Design review of a nanobody against ribosomal protein uL18

An aspartate on a strand of bacterial uL18, a protein of the large ribosomal subunit, marked this site. Nearby lay a nonpolar patch of proline, leucine and isoleucine, an accessible stretch of strand backbone and the polar end of a helix. All structures and outcomes here were computed, and no binding was measured.

Target sequence: MSKKSKLYLRNKKRKRTKSSLKLGTHPRLVVYRSNIHIYAQVIDDNKSITLVAASSNDKKLSSSISKAKGKIEKSKVVGEAIGSELKSNKISQVIFDRNGYKYHGRIKALADSVRDVGIKL

Starting nanobody, numbered sequentially rather than by an antibody scheme: EVQLVESGGGVVQPGRSLRLSCAASGFTFSDYIMHWVRQAPGKGLEWIGNILTKGSTYYNPSLKSLVTISRDDSTNTLYLQMNSLRAEDTAIYYCARTDFSYGIKYYWGKGTLVTVSS

In silico complex, binder last:
Amino acid sequence: MSKKSKLYLRNKKRKRTKSSLKLGTHPRLVVYRSNIHIYAQVIDDNKSITLVAASSNDKKLSSSISKAKGKIEKSKVVGEAIGSELKSNKISQVIFDRNGYKYHGRIKALADSVRDVGIKL
Amino acid sequence: EVQLVESGGGVVQPGRSLRLSCAASGFTFSDYIMHWVRQAPGKGLEWIGNILTKGSTYYNPSLKSLVTISRDDSTNTLYLQMNSLRAEDTAIYYCARTDFSYGIKYYWGKGTLVTVSS
Repeated sequence: MSKKSKLYLRNKKRKRTKSSLKLGTHPRLVVYRSNIHIYAQVIDDNKSITLVAASSNDKKLSSSISKAKGKIEKSKVVGEAIGSELKSNKISQVIFDRNGYKYHGRIKALADSVRDVGIKL
Repeated sequence: EVQLVESGGGVVQPGRSLRLSCAASGFTFSDYIMHWVRQAPGKGLEWIGNILTKGSTYYNPSLKSLVTISRDDSTNTLYLQMNSLRAEDTAIYYCARTDFSYGIKYYWGKGTLVTVSS
């Protein structure tokens, strides 16, 4: 692999992440996770405003989270919750930001649940 | 035509409470996220918080203990309750509606001035 090609891909990846997210076009759904919890936040980056949020640490989700069998299922609960809030508030599309995590496991489960509710990502 | 008209501003003493109202017309109020934003003299816009269509609220963390946002969909009215007012709360207060159909757009009211002065 050429040196110019590698440097270009790295710089393009950083700039394309910002560009391909198309900040200001649609809200950005960002995920964060710890060993115990998963968090989702939908934000307007141009104004630094939180539009919707949900997490496995939310009191109102505590019953569903306690019944979930493992971290994957907890991630599905969070994805369903934030997806339902988005739908109810006429937000039909978001830009999914995996926040540097690999798109599998808990991250994928959250994203799939958001799609299953009817949100385009 | 979307219209947002804030009211309830005025001069108030430090430590007192004040409730602002925002009357909405020209759209189905119950279908939209609504926000409160303020602008102190010589400062930029500061987001206070929002309220979602089902009543969930999110606040600027620096203001969370001082403010409460509510909505009454039967009267198309948004409210901001402010407690323990201080001089730094002097600002023009705006309500706003967010639209997501073609990106993120905000529709702003004309604002109401709150002056906290002893």

At the start, the nanobody's CDR3 met target Asp44 and the nonpolar patch, while CDR2 reached from the strand at target Thr50 to Ala53 across to the helix bearing Glu85, Ser88 and Asn89. Each variant was compared with its parent, the best design up to that point.

Y106F removed the hydroxyl from binder Tyr106 in CDR3, which hydrogen-bonded to target Asp44 and lay against Asp44, Lys47 and Ile49. Against the parent, it likely lost on binding by a wide margin. No reliable binding pose emerged. Since the ring was retained, the hydroxyl's bond to the carboxylate was probably the important loss.

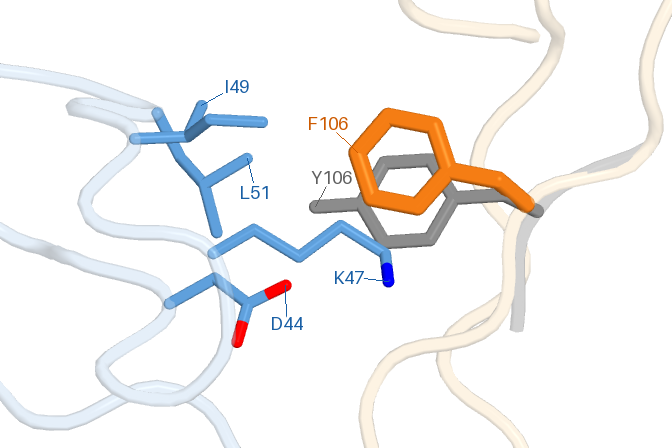
Y106F overlaid on the parent's pose, with the old side chain gray, the new one orange, and target Asp44, Lys47, Ile49 and Leu51 blue. These views use one predicted model apiece and draw its polar contacts as dashes; the description keeps to bonds found in a majority of the models.

Y58N shortened binder Tyr58 in CDR2, which rested on target Val52 and Ala53 and hydrogen-bonded to the Ala53 backbone. Predicted affinity rose above the parent's, and the change was kept. Asn58 only grazed target Leu51, Val52 and Ala53, and binder Asp31 stopped packing against target Lys90. These thinner contacts did not explain the gain.

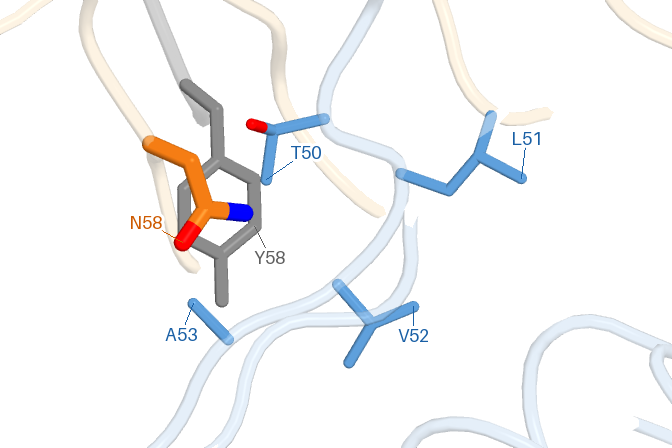
Y58N beside target Thr50, Leu51, Val52 and Ala53.

D31R and I104R put arginines in place of binder Asp31 in CDR1, which brushed target Lys90, and binder Ile104 in CDR3, which sat against target Pro27 and Asp44. If tested, this variant would be expected to come out far behind the parent. Its placement on the target was uncertain. Charge repulsion at position 31 or crowding at 104 could have been responsible, but the effects were not separated.

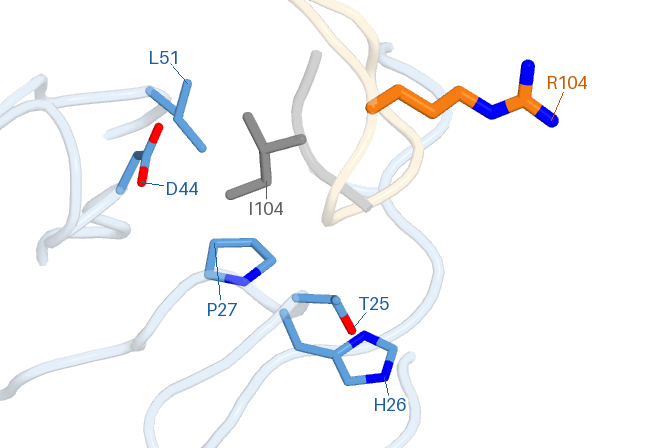
I104R overlaid on the parent's pose, near target Thr25, His26, Pro27 and Asp44.

F100N replaced binder Phe100 in CDR3, whose ring pressed against target Leu51 and Ile91. With asparagine introduced, the modelled complex was much weaker. The new contacts could not be assigned with confidence, but a small polar amide would probably cover those hydrocarbon side chains poorly.

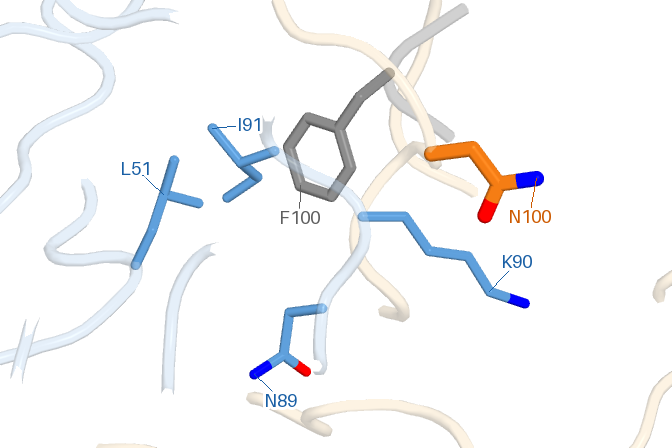
F100N among target Leu51, Asn89, Lys90 and Ile91.

N58D placed a negative charge at binder Asn58, which lightly touched target Leu51, Val52 and Ala53. Against the parent, it was predicted to lose heavily on binding. No dependable pose was found. A carboxylate may have been costly beside nonpolar side chains and backbone carbonyls, where neutral tyrosine and asparagine were both accommodated.

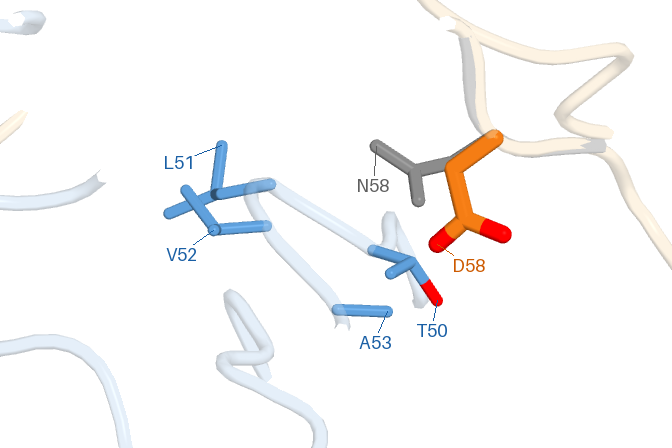
N58D overlaid on the parent's pose, alongside target Thr50 to Ala53.

G103A and Y106F altered CDR3 at binder Gly103, which skimmed target Thr25, and binder Tyr106, the hydrogen-bond partner of target Asp44. The variant's computed affinity sank far below the parent's. Its binding geometry was unresolved. Y106F alone had done similar harm in the starting design, so the effect of the alanine remained unknown.

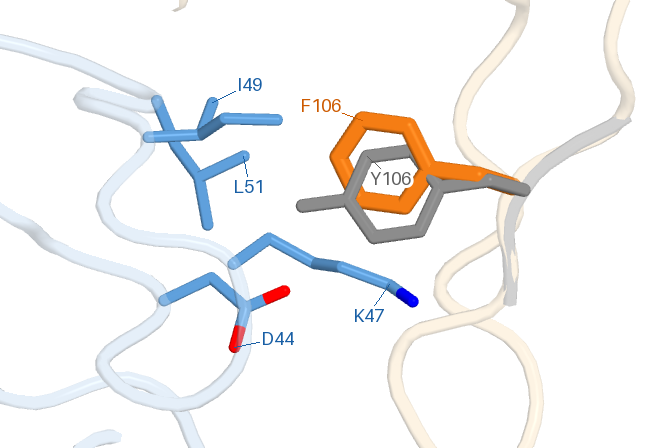
Y106F from the paired variant overlaid on the parent's pose, near target Asp44, Lys47 and Ile49.

T53V exchanged a hydroxyl for a methyl at binder Thr53 in CDR2, which packed against target Asn89 and hydrogen-bonded to it through both side chain and backbone. In a test, it would be expected to finish ahead of the parent, and it was carried forward with Y58N. Val53 kept the packing and the backbone bond. The side-chain bond therefore seemed dispensable, although the contacts gave no clear reason for an improvement.

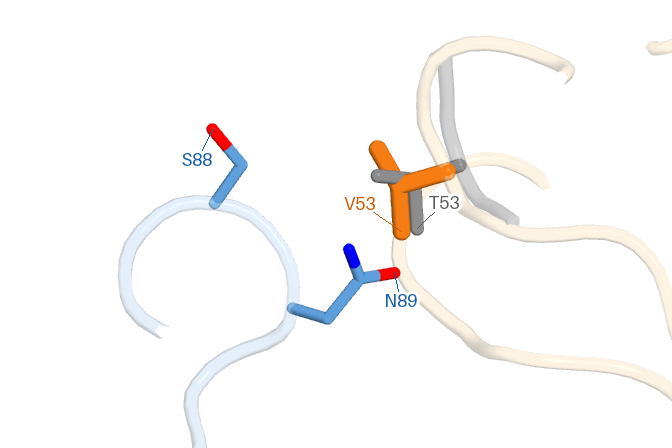
T53V next to target Ser88 and Asn89.

I104N put a polar side chain of similar size at binder Ile104, which leaned on target Pro27 and Asp44. Once it was introduced, the predicted complex was far weaker. Asn104 made only glancing contact with target Thr25, Pro27, Asp44 and Asn46, suggesting that it could not replace isoleucine's nonpolar fit against the proline ring.

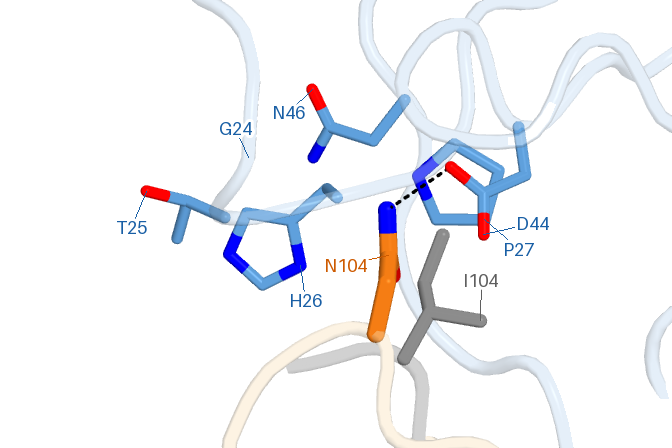
I104N with target Thr25, Pro27, Asp44 and Asn46 around it.

Y106K substituted lysine for binder Tyr106, which bonded to target Asp44 and lay along Lys47 and Ile49. Against the parent, it likely lost a great deal of binding in the prediction. No trustworthy pose resulted. Lysine could in principle pair with the aspartate, but it lacked the ring and would have brought a positive charge near target Lys47. Together with Y106F, this suggested that the position needed both ring and hydroxyl.

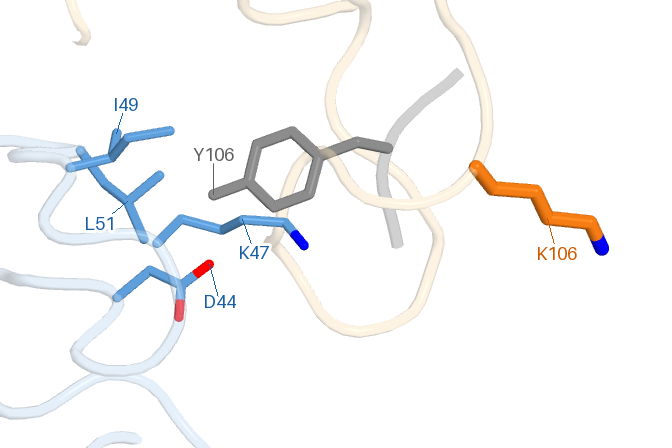
Y106K overlaid on the parent's pose, facing target Asp44, Lys47 and Ile49.

K54F and F100Y changed binder Lys54 in CDR2, which touched and hydrogen-bonded to target Ser88, and binder Phe100, which in this parent contacted target Pro27, Leu51 and Ile91. Predicted affinity fell well below the parent's. The nanobody could not be placed reliably. A hydroxyl entering the nonpolar patch and the loss of the bond to the serine were both plausible causes, and neither was isolated.

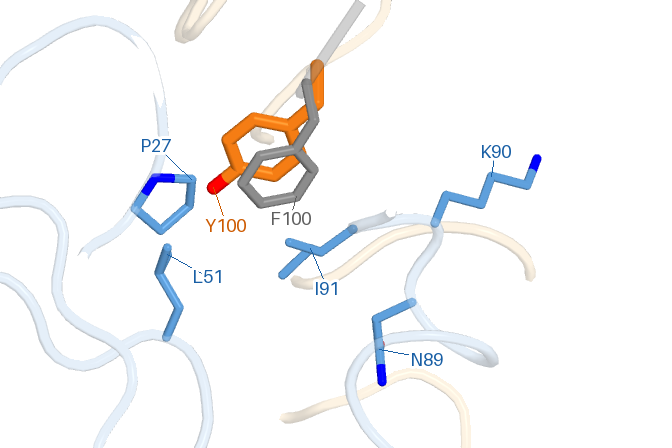
F100Y overlaid on the parent's pose, among target Pro27, Leu51 and Ile91.

V53S returned a hydroxyl to binder position 53, where valine packed against target Asn89 and bonded to it through the backbone. If tested, it would be expected to come out about level with the parent, and valine stayed. Ser53 kept the backbone bond and traded the packing for hydrogen bonds to target Asn89 and the Ser88 backbone, while binder Asp31 settled against target Lys90 again. These effects may have balanced. Since serine matched valine, hydrophobicity alone could not explain valine's advantage over threonine.

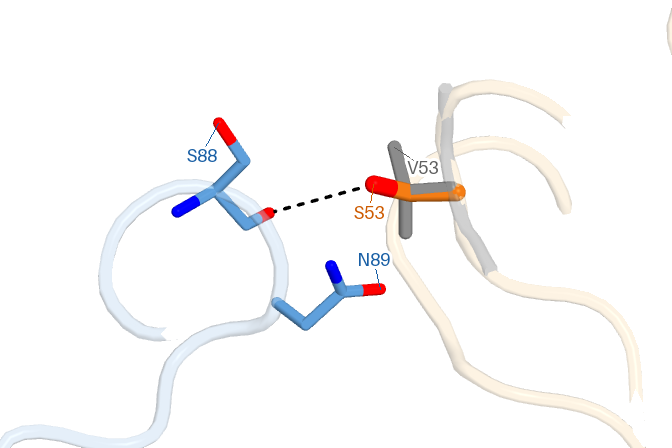
V53S beside target Ser88 and Asn89.

I104Y brought an aromatic ring to binder position 104, where isoleucine met target Pro27 and Asp44. With tyrosine there, the computed complex was much weaker. Its contacts were too uncertain to describe, but the ring may have been too large for the space.

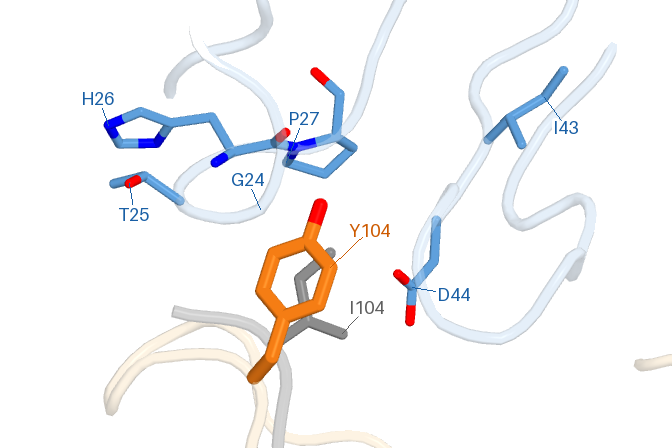
I104Y overlaid on the parent's pose, near target His26, Pro27, Ile43 and Asp44.

I33K and I104V replaced binder Ile33 in CDR1, which rested against target Asn89, and trimmed binder Ile104 beside target Pro27 and Asp44. Against the parent, the pair was predicted to lose badly on binding. No convincing pose appeared. Burying a charge at 33 or loosening the fit at 104 might each have contributed, so valine could not be judged separately.

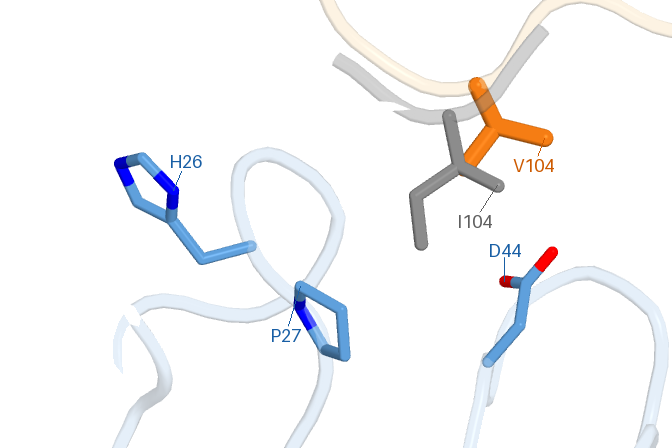
I104V overlaid on the parent's pose, with target His26, Pro27 and Asp44.

D31S removed the charge from binder Asp31, which in this parent formed a salt bridge with target Lys90. The variant's predicted affinity stayed roughly level with the parent's, and the change was not adopted. Ser31 scarcely reached the lysine. The salt bridge apparently added little, as is common for ion pairs exposed to water.

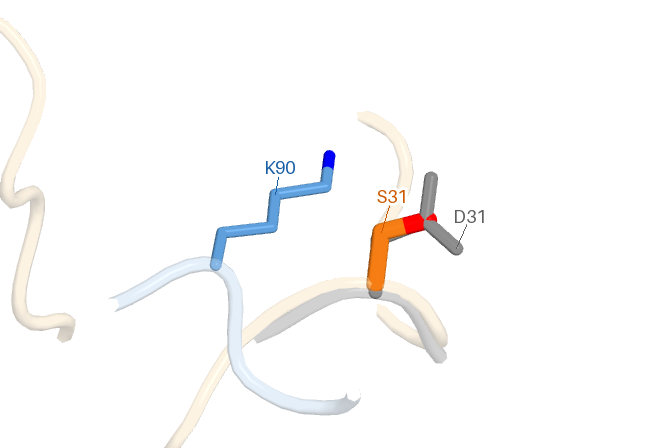
D31S opposite target Lys90.

F100D put a carboxylate in place of binder Phe100, which nestled against target Pro27, Leu51 and Ile91. In a test, it would be expected to trail the parent by a long way. The pose was left undetermined. As with asparagine, lost nonpolar packing was the likely cause, perhaps compounded by the cost of stripping water from a charge.

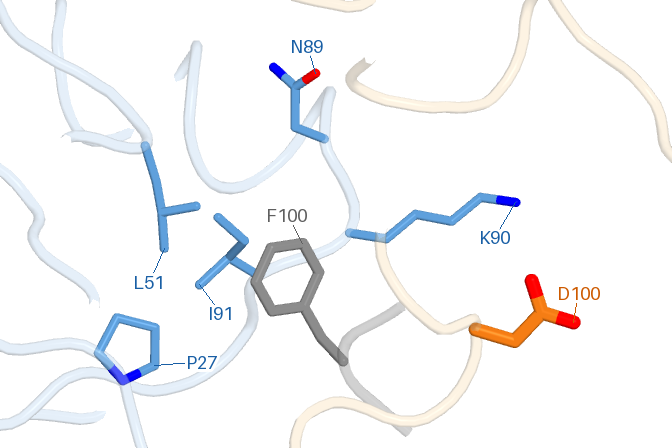
F100D overlaid on the parent's pose, beside target Pro27, Leu51 and Ile91.

F29I and K54R changed binder Phe29 in CDR1, which had no consistent contact with the target, and binder Lys54, which lay against target Ser88 and hydrogen-bonded to it. When both were introduced, the modelled complex was tighter, and both were kept. Ile29 likewise made no lasting contact. Arg54 retained the contacts with target Ser88 and added a hydrogen bond to Ser84 and a salt bridge with Glu85. Its broad guanidinium group plausibly suited this polar helix face, although an indirect contribution from F29I could not be excluded.

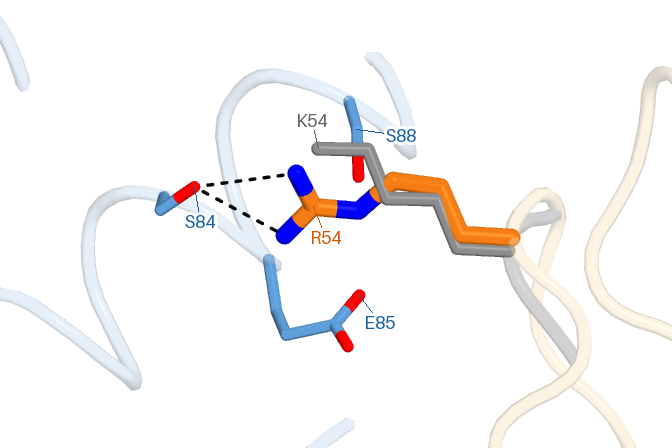
K54R alongside target Ser84, Glu85 and Ser88.

The best design overall carried F29I, T53V, K54R and Y58N. It was predicted to bind far better than the starting nanobody, with a confidently modelled interface.

Final sequence: EVQLVESGGGVVQPGRSLRLSCAASGFTISDYIMHWVRQAPGKGLEWIGNILVRGSTNYNPSLKSLVTISRDDSTNTLYLQMNSLRAEDTAIYYCARTDFSYGIKYYWGKGTLVTVSS

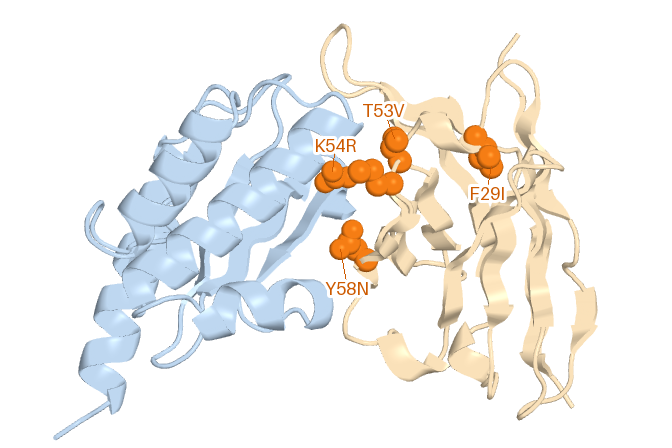
The whole final complex, with the target pale blue, the binder pale orange and the side chains that differ from the start as orange spheres.

The predictions favored keeping three CDR3 side chains: tyrosine at 106 to bond with target Asp44 and cover Lys47 and Ile49, phenylalanine at 100 against target Leu51 and Ile91, and isoleucine at 104 against target Pro27. Every variant that altered one of them fared far worse. The clearest things to avoid were losing the ring or hydroxyl at 106, small polar or acidic residues at 100, and polar or bulky ones at 104.

In CDR2 the predictions allowed more freedom. They favored neutral asparagine over tyrosine or aspartate at 58, valine or serine at 53 with its backbone bond to target Asn89, and arginine at 54 facing target Ser84, Glu85 and Ser88, though that was seen only together with F29I. The charge at binder position 31 appeared optional. Binder Trp47, Asn50, Leu52 and Ser56 also contacted the strand and helix in both the starting and final designs, but were never varied.